The target is a DUF2577 domain-containing protein from Eubacteriales.

Target sequence: MADTVWIDNMRQIMMKAVDAGEPCDILQGKVVSTAPPAVRLNQKITLSGPQLLIPQYLTDHAVEMDIPGVGSVAVTVKGALKTGDVVFMLQKRGGQQYLIMARR

Starting minibinder: SNFSYKEMKKEVKKLVKDMTKDLEKNGKPKEAKAVRKEFKKALKKGSKDALIDFVFDIMANYMDESQMLRVADGVFN

A model of the two together, with the target as the first chain:
């Protein structure tokens, strides 16, 4: 199962980008709201709305699954962030966008 | 340390080549074509910011949590 080569390439790109501090940095934050999504970085800064890029796997979302003997069914994946979650993030330089990578 | 535009472009091009090859091998040629199209758009803008926007979109839209955790492990060590 060798679909990991480009993931390793991505890891290397991001390690270099973060190490250089340009064009991005790493951060941790705490989810303080989910509707609408908001993440607190510190006592003075809370990120919200268009600043947050949230991958599908950190949302409640539907997938179609083929189940042998049953056929195709819609399954809800309950992946949504919850208030209190600590998340790893990447900050794009300039502070205009943050990618939420994973909950801790 | 630094990460020049020229070096970043080279690394992202390698990423796109390996990623699209994998997508085609796994029966996802339409997705491979879409990734190439978005990469070309990023190249036309010609900046590190555009390449990082593209890379963020790849991470958000084409990676599952376990794959993302492998990237996170590299950047948070």
């Amino acid at each position: 199962m060798a679909d990991t080569v480009w993931i390793d390439n991505m890891r290397q790109i991001m390690m270099k980008a973060v190490d250089a501090g340009e064009p991005c940095d790493i951060l941790q934050g705490k989810v303080v709201s989910t509707a609408p999504p908001a993440v607190r970085l510190n006592q003075k800064i809370t990120l919200s709305g268009p600043q947050l890029l949230i991958p599908q796997y950190l949302t409640d979302h539907a997938v179609e699954m083929d189940i042998p003997g049953v056929g195709s069914v819609a399954v809800t994946v309950k992946g949504a962030l919850k208030t209190g979650d600590v998340v790893f993030m990447l900050q794009k330089r300039g502070g205009q966008q943050y990618l939420i990578m994973a909950r801790r | 340390s630094n990460f020049s535009y020229k070096e970043m472009k080279k690394e992202v091009k390698k990423l796109v080549k390996d990623m699209t090859k994998d997508l085609e091998k796994n029966g996802k040629p339409k997705e491979a074509k879409a990734v190439r199209k978005e990469f070309k758009k990023a190249l036309k803008k010609g900046s590190k910011d555009a390449l990082i926007d593209f890379v963020f979109d790849i991470m958000a839209n084409y990676m599952d949590e376990s794959q993302m955790l492998r990237v996170a492990d590299g950047v948070f060590n």

All structures and binding outcomes here are computed predictions, not measurements.

## Design 1

Q: Binder Leu15 lies against target Trp6, Asn9, Met10 and Ile13, and binder Leu69 against target Ala102. Does L15Y/L69V make a weaker binder?

A: Yes, it is predicted to be weaker. Tyr15 keeps the same neighbours, while Val69 loses Ala102. The larger ring may fit the target helix less well, though neither replacement is tested alone. The start remains the working design.

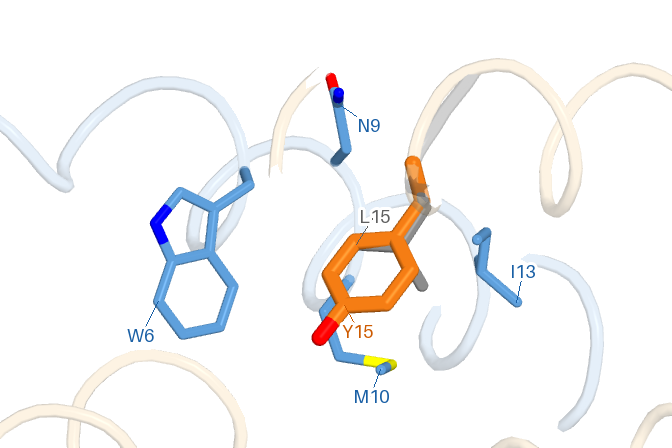
L15Y, with the old side chain gray, the new orange, and target Trp6, Asn9, Met10 and Ile13 blue. Dashes in these pictures mark polar contacts in a single prediction; the text follows the consensus of the predictions, so the two can differ.

## Design 2

Q: Binder Asp22 sits by target Asp3 and Trp6, Val55 by target Met10, Leu69 by target Ala102, and Val75 by target Met14, Met15, Val18 and Ile26. Is D22H/V55L/L69A/V75I enhancing, neutral or detrimental?

A: Neutral for predicted affinity, so it is not kept. His22 hydrogen-bonds to the Asp3 backbone, Leu55 retains Met10, and Ile75 trades Ile26 for target Leu90 and Met101. Ala69 loses contact. Gains and losses may cancel.

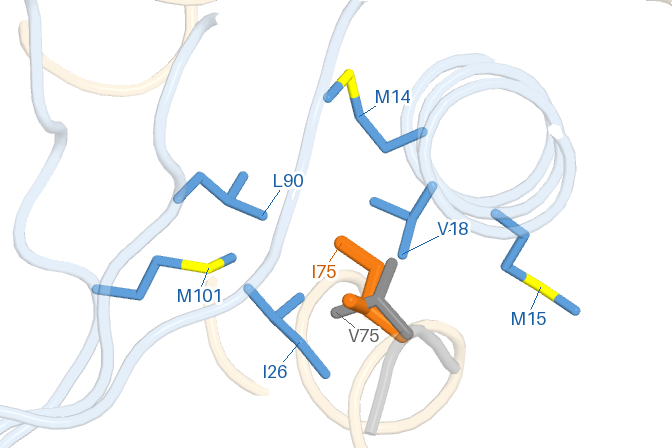
V75I among target Met14, Met15, Ile26, Leu90 and Met101.

## Design 3

Q: Binder Phe3 rests on target Lys16 and Ala17, and Glu65 on target Tyr57. My budget covers only improvements. Does F3L/E65W qualify?

A: It doesn't; predicted binding goes down. Both positions keep their partners, but binder Val71 and Ala72 lose target Met101, suggesting that the binder's fourth helix sits less snugly.

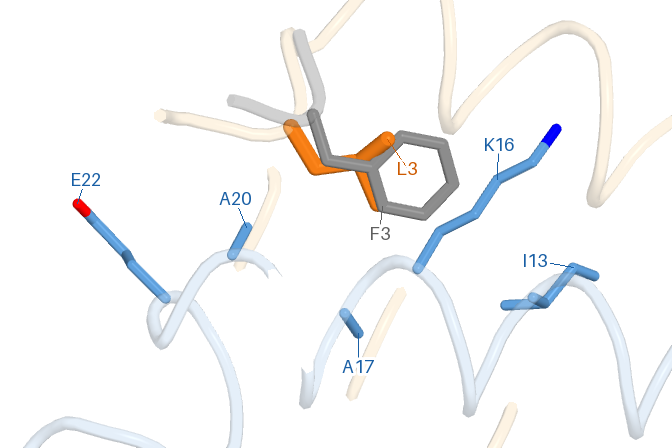
F3L beside target Lys16 and Ala17.

## Design 4

Q: Binder Glu11 touches target Ile13 and forms a salt bridge with Lys16. In the binder's third helix, Ala60 touches target Leu53. Judge E11A/A60H: does binding drop?

A: No, predicted binding climbs, and this becomes the working design. Ala11 keeps Ile13 but gives up the salt bridge. His60 adds target Leu99 and a hydrogen bond to the target's Ile54 backbone. A ring that both packs and hydrogen-bonds plausibly outweighs the lost charge pair, although either replacement could contribute.

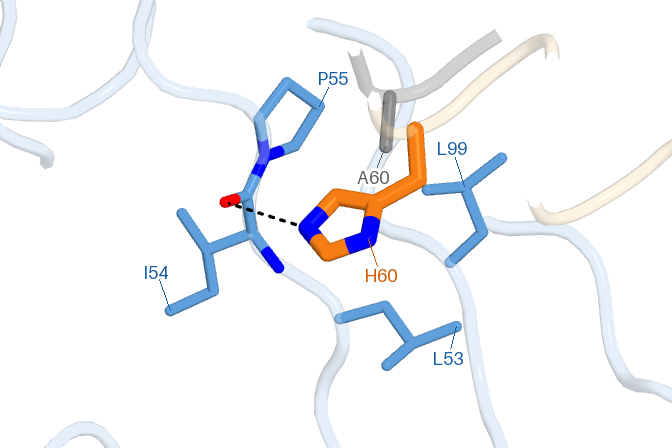
A60H beside target Leu53, Ile54 and Leu99.

## Design 5

Q: Binder Lys14 grazes target Asn9, Asp22 contacts target Trp6, Leu69 meets target Ala102, and Val75 lies in the target's hydrophobic patch around Met14. Is binding lost with K14E/D22W/L69G/V75L?

A: No, a gain is predicted, and this becomes the working design. Trp22 spreads over target Met1, Asp3 and Trp6, hydrogen-bonding to the Met1 backbone. Leu75 exchanges target Val18 for Leu90 and Met101 while retaining Ile26. Glu14 stays peripheral and Gly69 makes no lasting contact. Fuller packing at 22 and 75 is a likely explanation, but the shares cannot be separated.

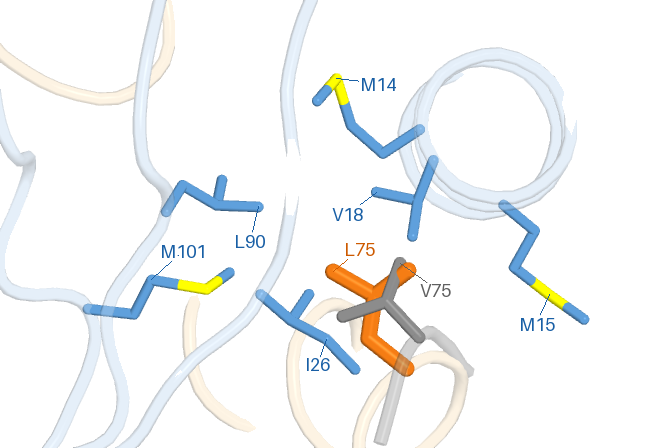
V75L among target Met14, Met15, Val18, Ile26, Leu90 and Met101.

## Design 6

Q: Binder Ala11 touches target Ile13, and Gln67 meets target Asp3, Trp6 and Ile7. Binder Val71 and Leu75 both contact target Met14 and Met101. Might A11I/Q67W/V71W/L75W weaken binding?

A: Yes, the prediction is far weaker. The binder can no longer be placed reliably, so its new contacts are unknown. Three tryptophans along one face of the fourth helix probably overcrowd the interface.

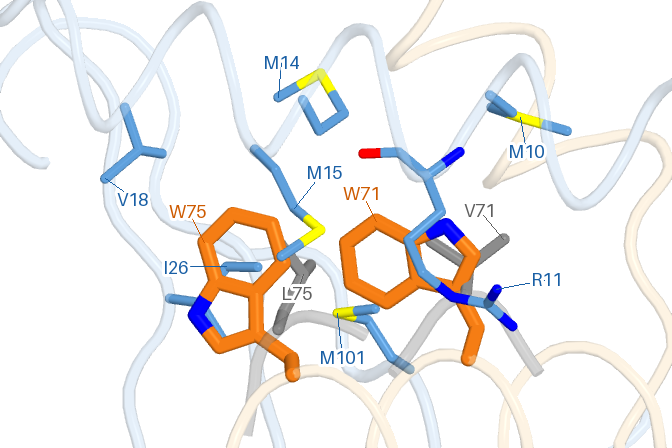
L75W and V71W near target Met10, Met14, Met15 and Met101.

## Design 7

Q: Binder Phe3 contacts target Lys16 and Ala17, and Met19 leans on target Trp6. How would you classify the effect of F3W/M19I?

A: Detrimental to predicted affinity. Trp3 adds target Ile13 and Ile19 still meets Trp6, so the contacts do not explain the decline.

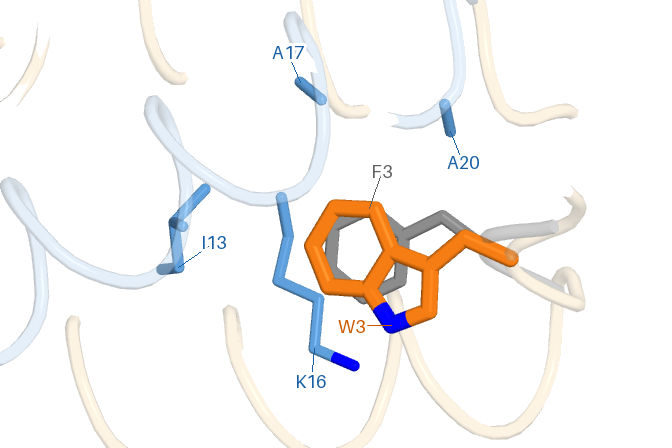
F3W beside target Ile13, Lys16 and Ala17.

## Design 8

Q: Binder Asp18, Trp22 and His60 hydrogen-bond to target Asn9, Met1 and Ile54 respectively, and binder Val55 touches target Met10. If I can fund only better binders, does D18N/W22Y/V55L/H60A qualify?

A: It doesn't; computed binding falls. Asn18 and Leu55 keep their partners, but Tyr22 loses Met1, and Ala60 loses target Ile54 and Leu99. The missing backbone hydrogen bonds and reduced packing are plausible causes.

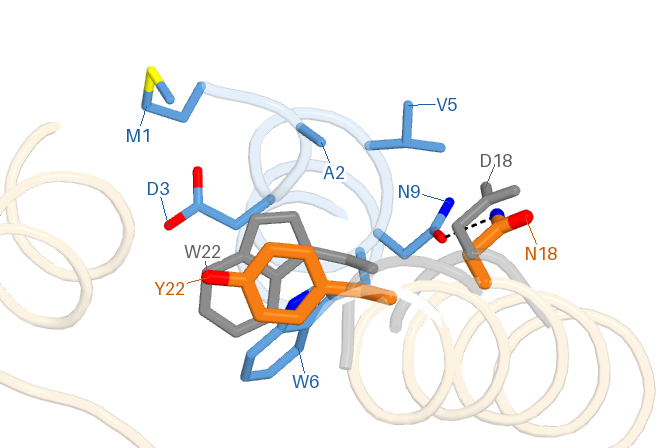
W22Y and D18N near target Met1, Asp3, Trp6 and Asn9.

## Design 9

Q: Binder Ser1 and Asp18 hydrogen-bond to target Asp19 and Asn9 respectively. Binder Ala11 touches target Ile13, and Met68 touches target Tyr57 and Met101. Judge S1K/A11F/D18L/M68Y: does binding drop?

A: Yes, predicted binding drops sharply, and the binder docks differently. Lys1 pairs backbones with target Cys24, Phe11 reaches target Met14 and Ile26, Leu18 reaches target Met10 and Ile13, and Tyr68 only brushes target Ile54. A greasier first helix may encourage this poorer arrangement.

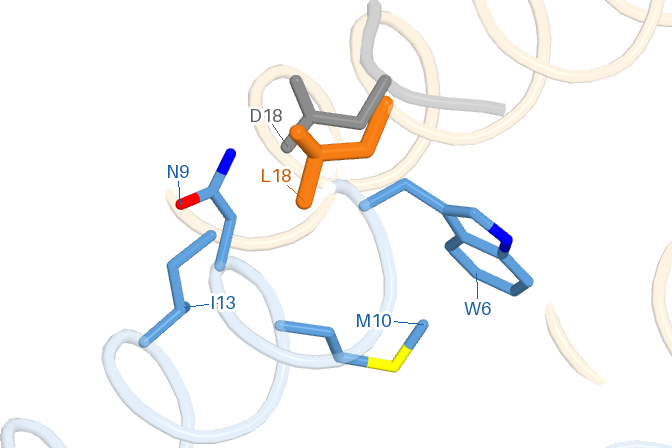
D18L near target Trp6, Asn9, Met10 and Ile13, with the old binder laid onto the new pose.

## Design 10

Q: Along the binder's fourth helix, Glu65 touches target Tyr57, Gln67 hydrogen-bonds to target Asp3, Ala72 meets target Met101, and Leu75 fills the hydrophobic patch. Is binding lost with E65R/Q67E/A72V/L75R?

A: Yes, modelled binding declines steeply. Arg65 and Val72 keep their neighbours, but Glu67 loses the Asp3 bond and Arg75 retains only target Met15. Burying a charge is costly, which probably keeps arginine out of the patch; Asp3 may also repel Glu67.

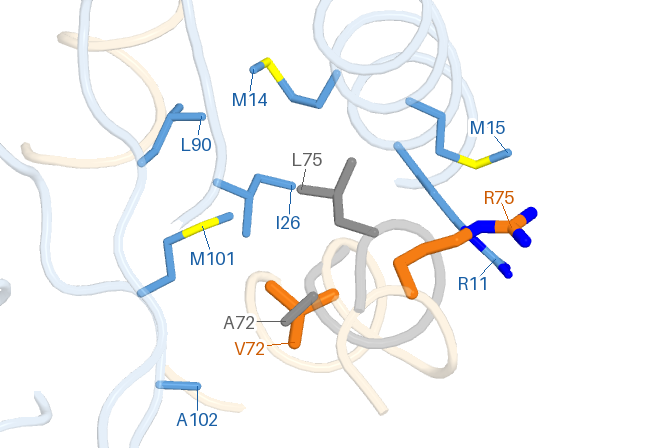
L75R and A72V near target Met14, Met15, Ile26 and Met101.

## Design 11

Q: Neither binder Asn2 nor Met8 consistently touches the target in the working design. Could you tell me whether N2P/M8L weakens binding?

A: Not weaker, just about equivalent in prediction, and it is not kept. Pro2 grazes target Lys16 and Leu8 grazes target Ile13, probably too lightly to matter.

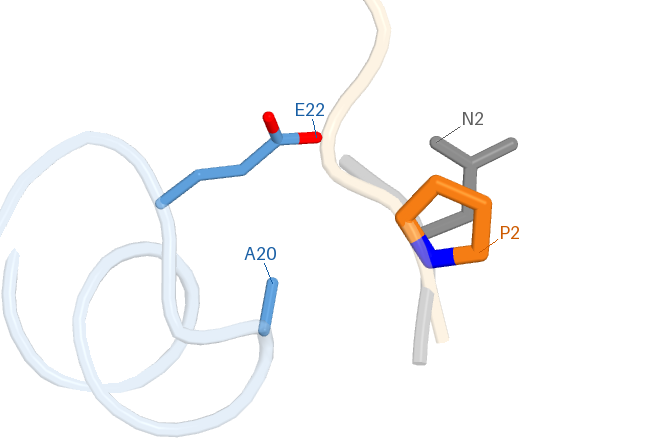
N2P near target Ala20 and Glu22.

## Design 12

Q: Binder Asp18 contacts target Val5, Trp6 and Asn9, and Ile52 rests on target Pro23. Classify D18N/I52Y: enhancing, neutral or detrimental?

A: Detrimental, as modelled. Asn18 preserves its contacts, and Tyr52 adds target Ala17, Cys24 and a hydrogen bond to the Glu22 backbone. However, binder Trp22 and His60 lose their bonds to the target backbone, so accommodating tyrosine may disturb the fit elsewhere.

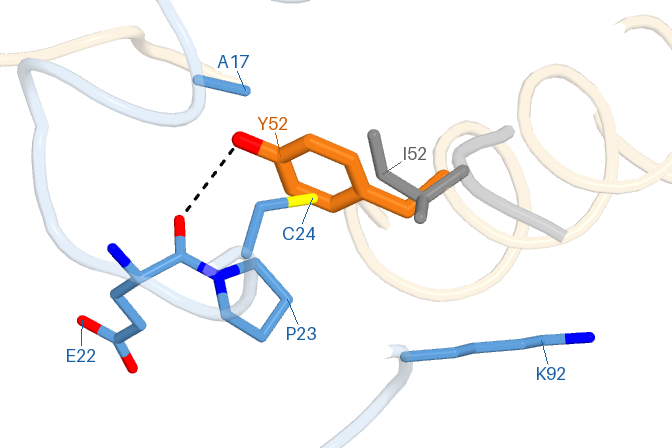
I52Y beside target Ala17, Glu22, Pro23 and Cys24.

## Design 13

Q: Binder Glu14 grazes target Asn9, Trp22 covers the target's N-terminus, Ile58 touches target Met10, and Glu65 touches target Tyr57. Does E14W/W22M/I58Q/E65K earn a place in a budget reserved for gains?

A: It doesn't; expected binding goes far down. Met22 loses target Met1 and Gln58 scarcely reaches Met10, while Trp14 and Lys65 add no partners. Removing a broad ring and making a hydrophobic contact polar may both hurt.

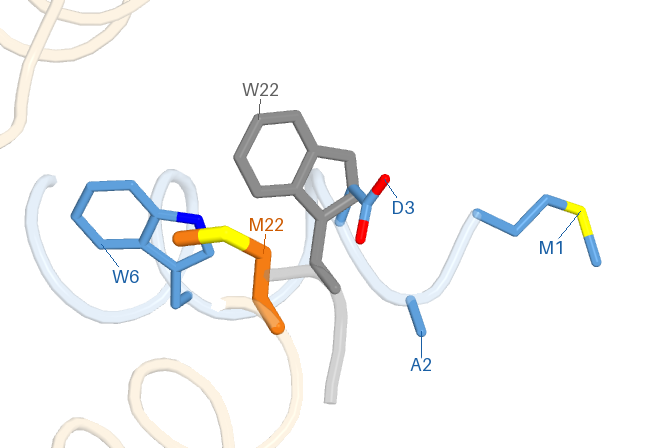
W22M beside target Met1, Asp3 and Trp6.

## Design 14

Q: Binder Ile52 touches target Pro23, and Arg70 lies on target Ile7 while forming a salt bridge with target Asp3. Judge I52Y/R70H: does binding drop?

A: Yes, it drops in the prediction. Tyr52 adds target Ala17 and Glu22, and His70 trades the salt bridge for hydrogen bonds to target Asp8 and Arg11. Binder Trp22 and Gln67 lose their hydrogen bonds, suggesting a looser hold on the target's N-terminus.

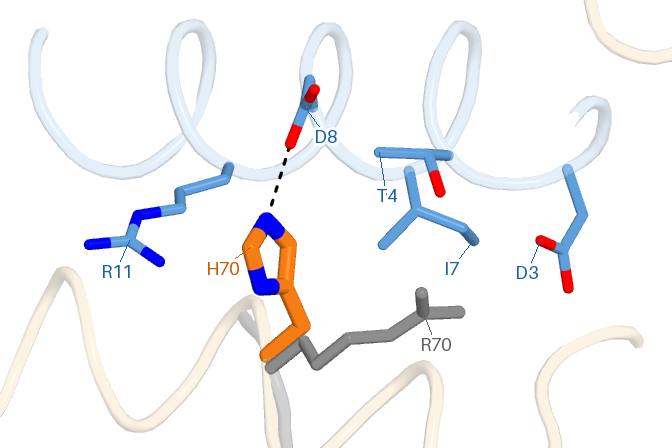
R70H among target Asp3, Ile7, Asp8 and Arg11.

## Design 15

Q: Binder Arg70 pairs with target Asp3, and Phe76 lies on target strand residues Ile26, Leu27 and Phe88. Is binding lost with R70E/F76M?

A: Yes, predicted binding declines. Glu70 keeps only target Ile7, and Met76 loses Leu27. Reversing a charge near Asp3 and removing a flat ring from the strands could each contribute.

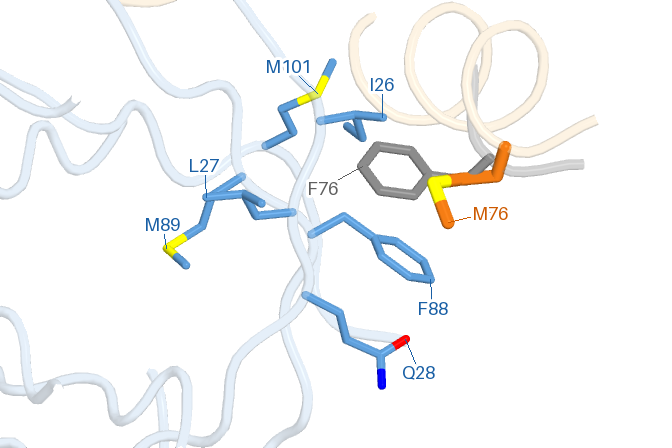
F76M beside target Ile26, Leu27 and Phe88.

## Design 16

Q: Binder Leu15 contacts the target helix around Trp6, and Phe56 meets target Cys24, Leu90, Lys92 and Leu99. Binder Glu65 touches target Tyr57, and Leu75 occupies the hydrophobic patch. Would L15V/F56Y/E65G/L75H make a weaker binder?

A: Yes, a much weaker one is predicted. Val15 loses Trp6, Tyr56 loses Cys24 and Leu99, Gly65 hardly meets Tyr57, and His75 keeps only target Met15. Smaller or more polar side chains appear to erode packing throughout.

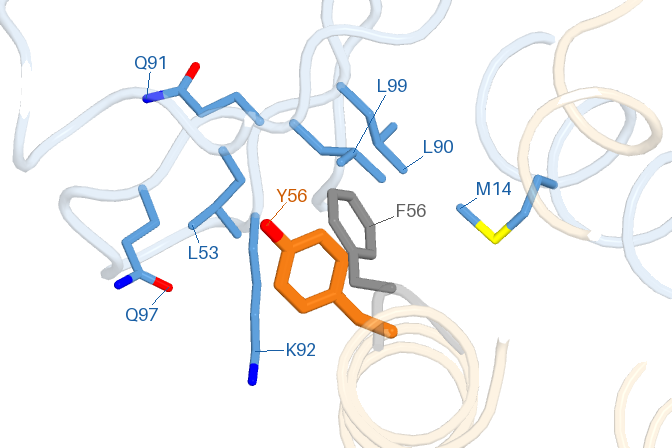
F56Y near target Leu90, Lys92 and Leu99.

## Design 17

Q: Binder His60 touches target Leu53 and Leu99 and bonds to the Ile54 backbone, while binder loop residue Asp64 skims target Tyr57. Is H60F/D64K enhancing, neutral or detrimental?

A: Strongly detrimental to predicted affinity. Phe60 adds target Leu90 and Lys92, but its ring cannot hydrogen-bond, and Lys64 has no stable partner. Binder Asp53 also loses its salt bridge to Lys92. Extra packing seemingly fails to replace these polar links, though the charge reversal may matter too.

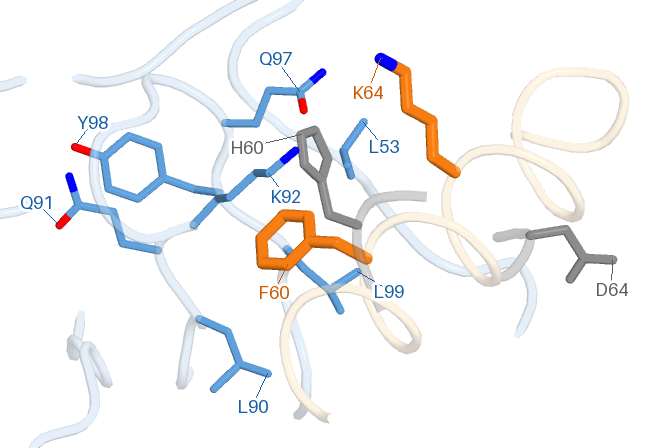
H60F and D64K with target Leu53, Leu90, Lys92 and Leu99, the old binder laid onto the new pose.

## What the target wants

The best overall is Design 5, carrying E11A/K14E/D22W/A60H/L69G/V75L and predicted to bind far better than the start.

Final sequence: SNFSYKEMKKAVKELVKDMTKWLEKNGKPKEAKAVRKEFKKALKKGSKDALIDFVFDIMHNYMDESQMGRVADGLFN

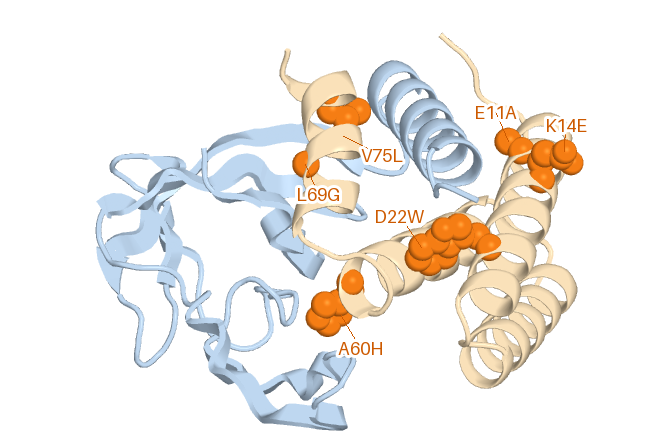
The final complex, with the target pale blue, the binder pale orange and the replaced side chains as orange spheres.

The predictions favor a closely fitted hydrophobic core. Binder Leu15 and Met19 cover target Trp6, while binder Phe56, Met59, Val71 and Leu75 meet the surface formed by target Met10, Met14, Leu90, Leu99 and Met101. Position 75 appears to suit a medium aliphatic side chain, and 76 an aromatic one.

Around that core, they favor rings that both pack and hydrogen-bond to the target backbone, namely Trp22 and His60, with binder Gln67 and Arg70 as polar partners for target Asp3. Binder positions 11 and 69 can be small.

They argue against crowding the fourth helix with tryptophans, putting polar side chains at 58 or 75, and gaining local contacts at the expense of existing hydrogen bonds. Because every design combines replacements, these preferences for individual positions remain inferences.